# Mutational analysis of a nanobody against a MerR-type protein

The starting design was a 125-residue nanobody (VHH) modelled against a largely helical surface of a bacterial HTH merR-type domain-containing protein, which it met mainly through CDR2 and CDR3. All structures and changes in binding described here were computed, not measured.

Target sequence: MANSKTIIHHSLFAEKEVEMDKKERQRRGLLKIGEVAKLCGVPKSTIRYYTDMGILKYVARTPGGVRLYPARETLMKMEMIKSLNKRRFTLKEIIEKLKK

Starting design: QVQLVESGGGSVQAGGSLRLSCAASGSTSSLKVLGWFRQAPGKEREGVAALYKDYGVPYYANSVKGRFTVSLDNAKNTVYLQMNSLKPEDTALYYCAARESERIFLLKPSKYKYWGQGTQVTVSA

Residues are numbered sequentially along each chain, without an antibody scheme. In CDR2, Y52 rested on target L39 and L75, while Y55 lay against target E35 and L39 and made a backbone hydrogen bond to Q26. In CDR3, E102 formed a salt bridge with target K38, I104 was lodged among target L39, C40, M78, E79 and K82, and the backbones of F105 and L106 hydrogen-bonded to target E79. Binder Y59, N62 and K65 gathered around target R72.

Each variant was compared with the parent sequence, meaning the best design at that point. Mutations always refer to the binder.

## 1. Y55->Q/F105->K

Y55->Q/F105->K was predicted to destabilize the complex severely, and no reliable pose emerged. In the parent, Y55 covered target E35 and L39, and F105 lay against target E79 and K82. Flexible polar side chains probably replaced these broad rings poorly, although the two effects could not be separated.

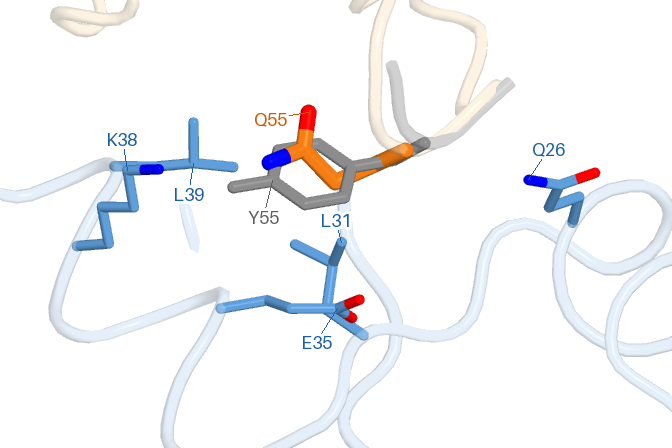
Y55->Q beside target Q26, E35 and L39, with the old side chain in gray, the new one in orange and target residues in blue. In every panel, a dashed line is a polar contact in that particular model; the text follows the consensus of the predictions, so the two can differ.

## 2. E102->I/I104->Y

For E102->I/I104->Y, the predicted effect was strongly negative. The first mutation removed the charge that had paired with target K38, and the second put a larger ring where I104 had fitted against target L39, C40 and M78. Lost attraction and crowding were both plausible causes, but the variant could not be placed with confidence.

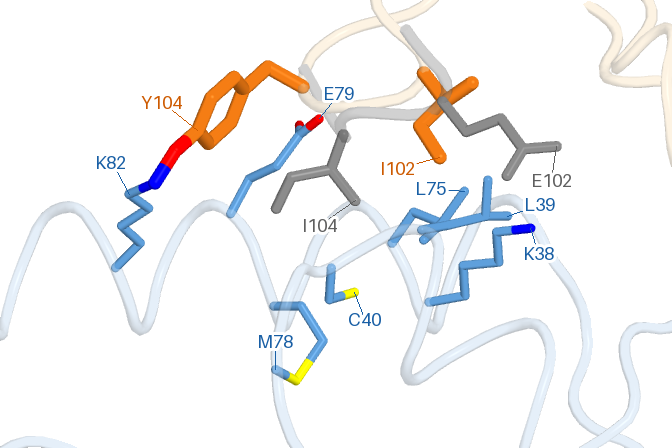
E102->I/I104->Y with target K38, L39, C40, M78 and nearby residues.

## 3. F105->Y/L106->E

The modelled interface deteriorated sharply with F105->Y/L106->E. Both original residues had bonded to target E79 through their backbones. A glutamate might have been repelled by that acid, and the tyrosine hydroxyl might have lacked a partner; without a dependable pose, neither idea could be checked.

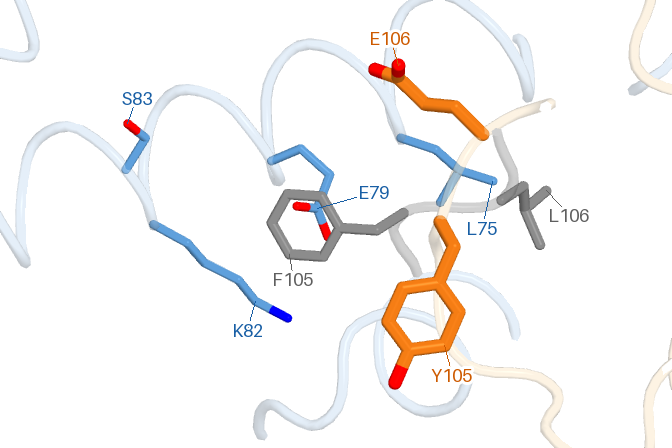
F105->Y/L106->E near target L75, E79, K82 and S83.

## 4. L106->G

L106->G alone was predicted to destabilize the complex greatly, leaving its arrangement uncertain. The parent's bond from this position to target E79 used the backbone, which glycine retains, so that contact did not readily explain the loss. Glycine may instead have made CDR3 too flexible to hold its shape.

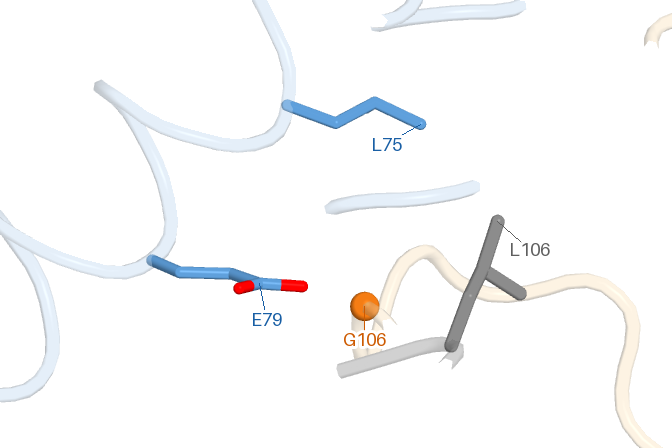
L106->G overlaid on the parent pose, with target L75 and E79.

## 5. Y52->L/Y55->K

Y52->L/Y55->K had a large negative predicted effect and gave no trustworthy pose. Both tyrosines had leaned on target L39, with Y52 also reaching L75. Losing the rings together probably uncovered this hydrophobic patch, although either mutation could have dominated.

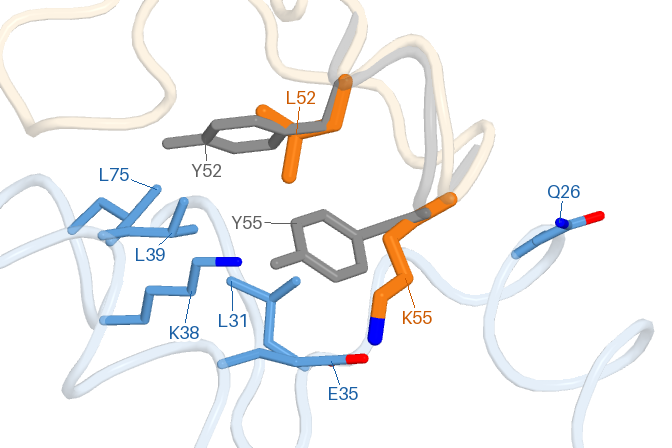
Y52->L/Y55->K laid onto the parent pose, near target E35, L39 and L75.

## 6. Y52->D/R103->P

With Y52->D/R103->P, the modelled interface deteriorated severely and its geometry became unreliable. Aspartate brought a charge to the position facing target L39 and L75, where it would be costly to bury. Binder R103 had only grazed target L39, but proline could have distorted the neighbouring CDR3 backbone.

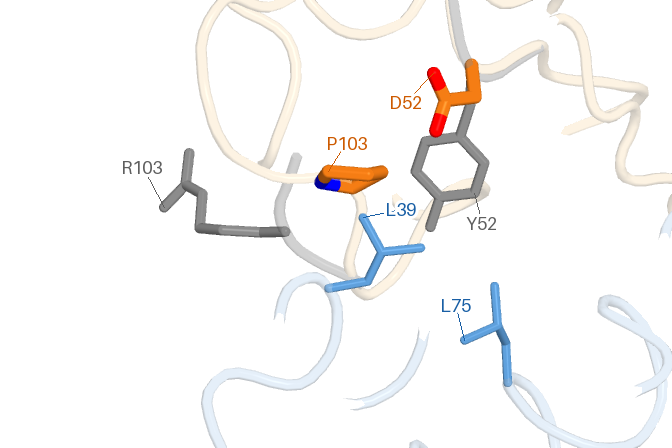
Y52->D/R103->P superimposed on the parent pose, with target L39 and L75.

## 7. D54->K/G56->Y

D54->K/G56->Y was predicted to stabilize the complex, and the variant became the parent sequence. D54 had made no persistent contact, whereas K54 sat near the like charge of target K38. Y56, like the glycine before it, only brushed target Q26. These contacts did not explain the gain, and neither mutation could be credited alone.

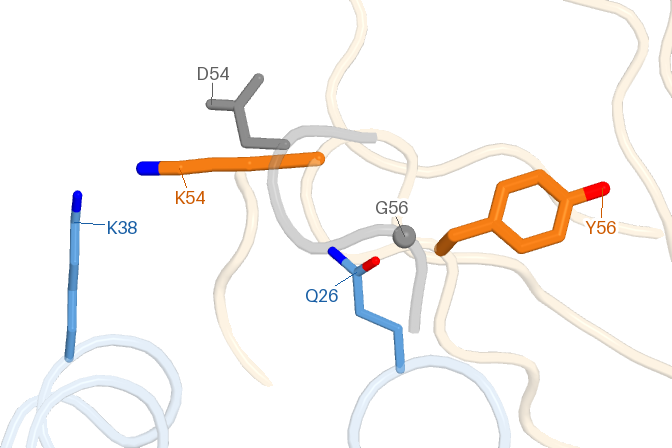
D54->K/G56->Y beside target Q26 and K38.

## 8. F105->L

The predicted effect of F105->L was negative. Leucine kept both the backbone hydrogen bond and the packing with target E79, but lost contact with K82. This suggested that the wider phenyl ring was useful for reaching the lysine, whose long hydrocarbon stem offers a nonpolar surface.

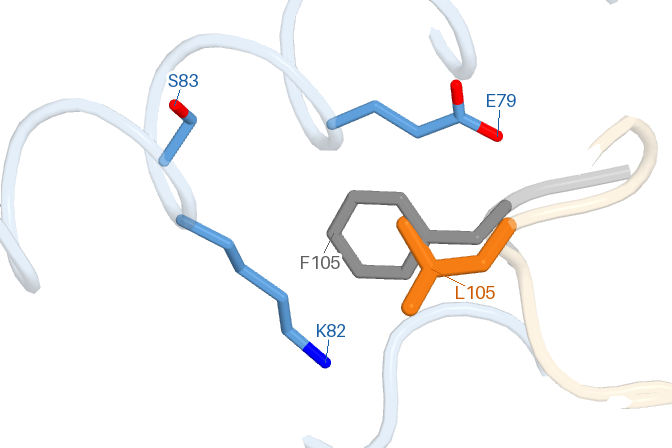
F105->L with target E79, K82 and S83.

## 9. R103->N

R103->N left the predicted stability essentially unchanged and was not kept. Arginine had rested against target G41, while asparagine only skimmed L39. Elsewhere, binder Y56 and V57 gained contacts with target K22 and G29, respectively, which may have offset the loss.

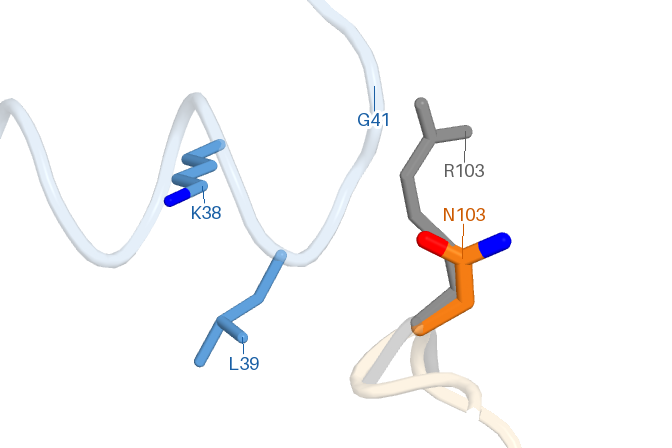
R103->N near target K38, L39 and G41.

## 10. Y52->W/Y55->K

Y52->W/Y55->K was predicted to destabilize the complex markedly, with no well-defined pose. In this parent, Y52 contacted target L39 and L75, and Y55 lay across target L31, E35 and L39. Keeping an aromatic residue at position 52 did not make the pair acceptable: tryptophan may have been too bulky, or the lysine may have done the damage by itself.

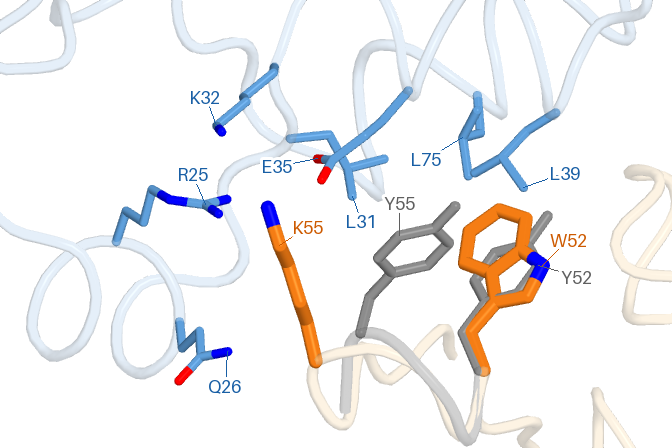
Y52->W/Y55->K overlaid on the parent pose, with target L31, E35, L39 and L75.

## 11. Y56->D

The modelled interface deteriorated with Y56->D. Both residues made only glancing contact with target Q26, and binder V57 even gained a contact with target G29, so the contacts offered little explanation. Tyrosine was nevertheless preferred to aspartate here, and it stayed in the parent.

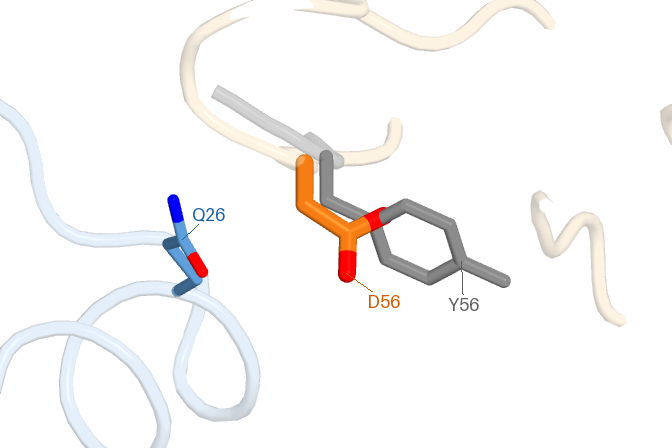
Y56->D beside target Q26.

## 12. Y55->S

For Y55->S, the predicted effect was strongly negative, and the binder could not be positioned reliably. This variant isolated position 55. Serine retains a hydroxyl but is too short to span target L31, E35 and L39, which pointed to the ring as the important part of the tyrosine.

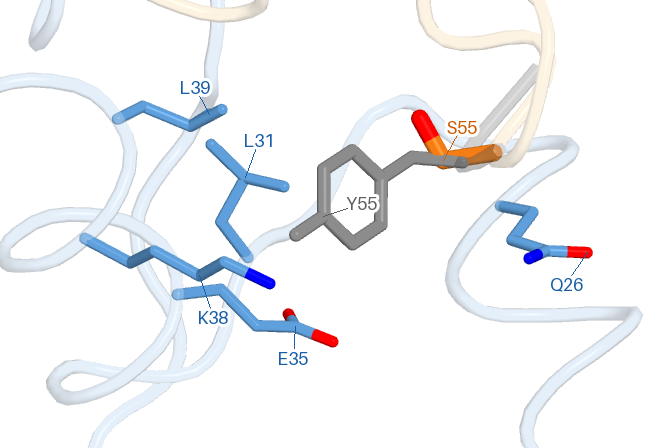
Y55->S with target Q26, L31, E35, K38 and L39.

## 13. Y55->V/F105->Y

A large destabilization was predicted for Y55->V/F105->Y. Valine, though hydrophobic, probably lacked the reach of Y55 over target L31, E35 and L39. The second mutation added a hydroxyl to the ring that had met target E79 and K82. The pose was uncertain, and the share of each mutation remained unknown.

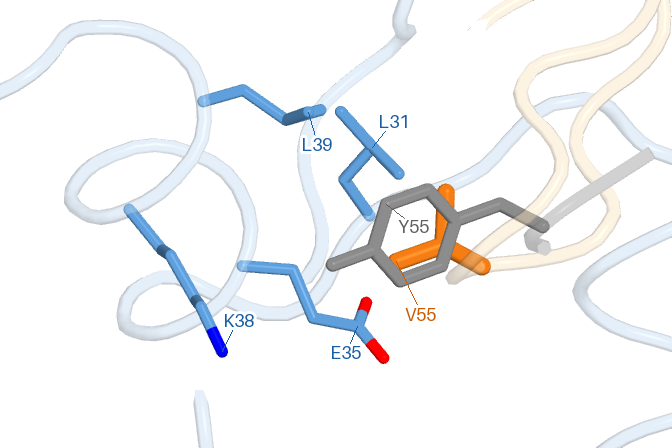
Y55->V near target L31, E35, K38 and L39.

## 14. V57->I

The modelled interface improved with V57->I, which was carried forward. Valine had contacted target A71; isoleucine kept that contact and also reached L31. Its extra carbon appeared to extend the hydrophobic packing beside binder Y55 while preserving the beta-branched shape of the side chain.

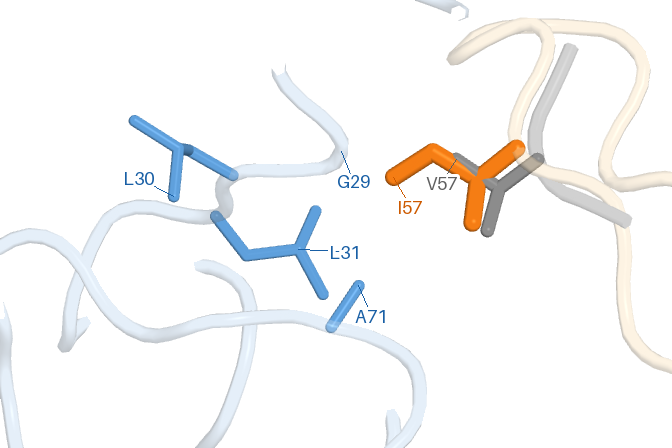
V57->I with target G29, L30, L31 and A71.

## 15. Y55->D/F105->Y

Y55->D/F105->Y had a severely negative predicted effect and yielded no credible pose. Aspartate removed the ring covering target L31 and L39 and may have been repelled by E35. F105->Y, at the position facing target E79 and K82, was again paired with another mutation, so its own cost was unresolved.

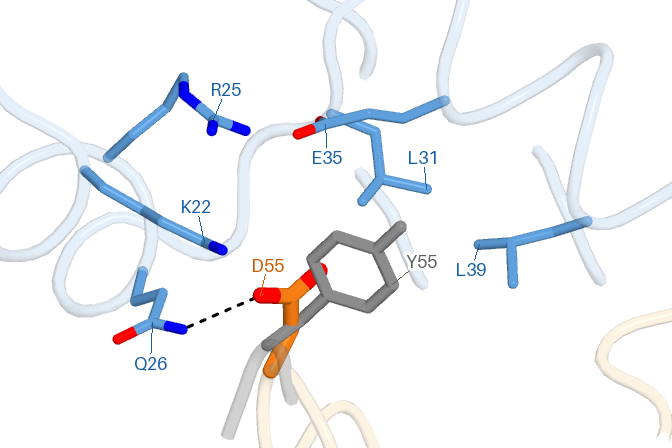
Y55->D beside target Q26, L31, E35 and L39.

## 16. K113->D

The predicted effect of K113->D was roughly neutral, and the parent sequence was retained. Neither residue engaged the target consistently, which probably explained why a charge reversal was tolerated. Binder K108 came near the like charge of target K86, without an evident net penalty.

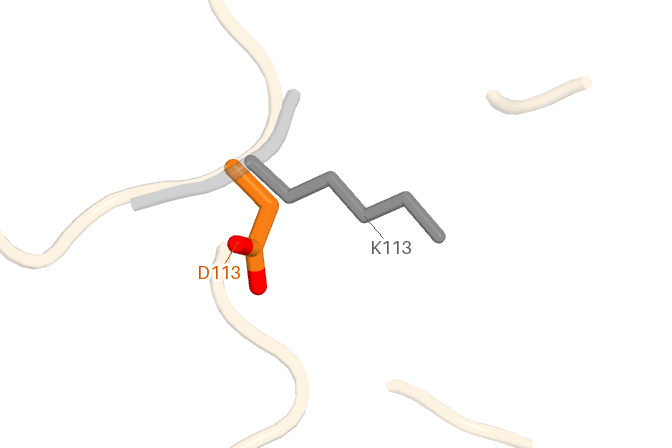
K113->D, with no target residue close enough to be drawn.

## 17. P58->Q/L106->V

P58->Q/L106->V was predicted to stabilize the complex, and both mutations entered the parent sequence. Position 58 remained in marginal contact with target R72, while V106 lost the backbone hydrogen bond to target E79 and merely grazed it. The contacts did not account for the improvement. Either mutation might have acted through loop shape, and that hydrogen bond appeared dispensable.

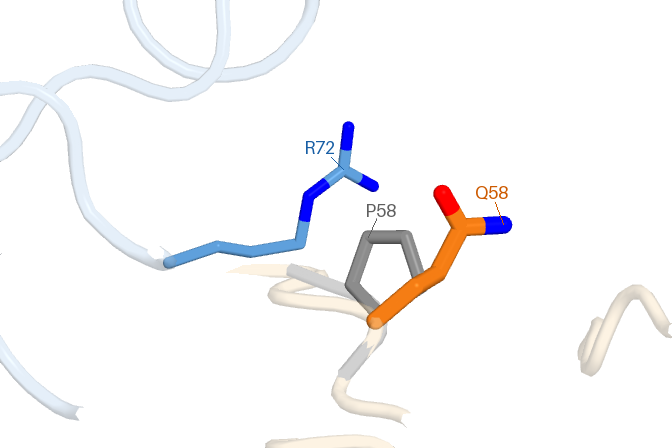
P58->Q near target R72.

## 18. R103->Q/F105->G

With R103->Q/F105->G, the modelled interface deteriorated greatly. In this parent, R103 hydrogen-bonded to the backbone of target K38 and rested on G41, whereas glutamine made only faint contacts. G105 kept its backbone bond to target E79 but lost the packing against E79 and K82. A new backbone bond from binder K54 to target Q26 did not compensate. The result agreed with the cost of F105->L, although both mutations could have contributed.

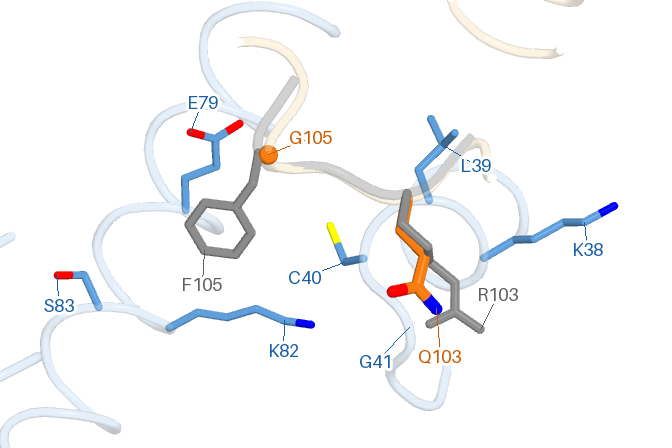
R103->Q/F105->G with target K38, G41, E79, K82 and their neighbours.

## The final design and what the predictions favored

The best design was variant 17, which carried D54->K/G56->Y/V57->I/P58->Q/L106->V and was predicted to form a far more stable complex than the starting design. In its confidently modelled interface, binder Y56 rested on target Q26, and binder Y59 lay against target M76 and E79, hydrogen-bonding to the latter.

Final design: QVQLVESGGGSVQAGGSLRLSCAASGSTSSLKVLGWFRQAPGKEREGVAALYKKYYIQYYANSVKGRFTVSLDNAKNTVYLQMNSLKPEDTALYYCAARESERIFVLKPSKYKYWGQGTQVTVSA

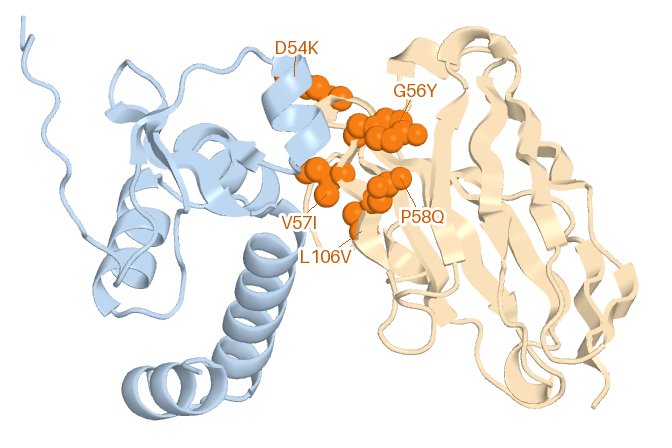
The whole final complex, with the target in pale blue, the binder in pale orange and side chains that differ from the start as orange spheres.

The predictions favored a binder that covered the hydrophobic patch around target L31, L39 and L75. In CDR2, this meant tyrosine at position 55 and isoleucine at 57, each supported by a single mutation, along with Y52, which was changed only in pairs. At the edge, position 56 preferred tyrosine to aspartate.

In CDR3, the favored arrangement had a branched hydrophobic residue at 104, bonded backbone to backbone with target L39, and an acid at 102 opposite target K38, although these two were mutated only together. Position 105 did best with a phenyl ring spanning target E79 and K82, and 106 with an aliphatic side chain. Asparagine at 103 and aspartate at 113 were tolerated.

The predictions argued against small or charged replacements for the tyrosines at 52 and 55, against shrinking F105, and against glycine at 106. Every predicted gain left Y52, Y55, E102, I104 and F105 intact and changed the residues around them.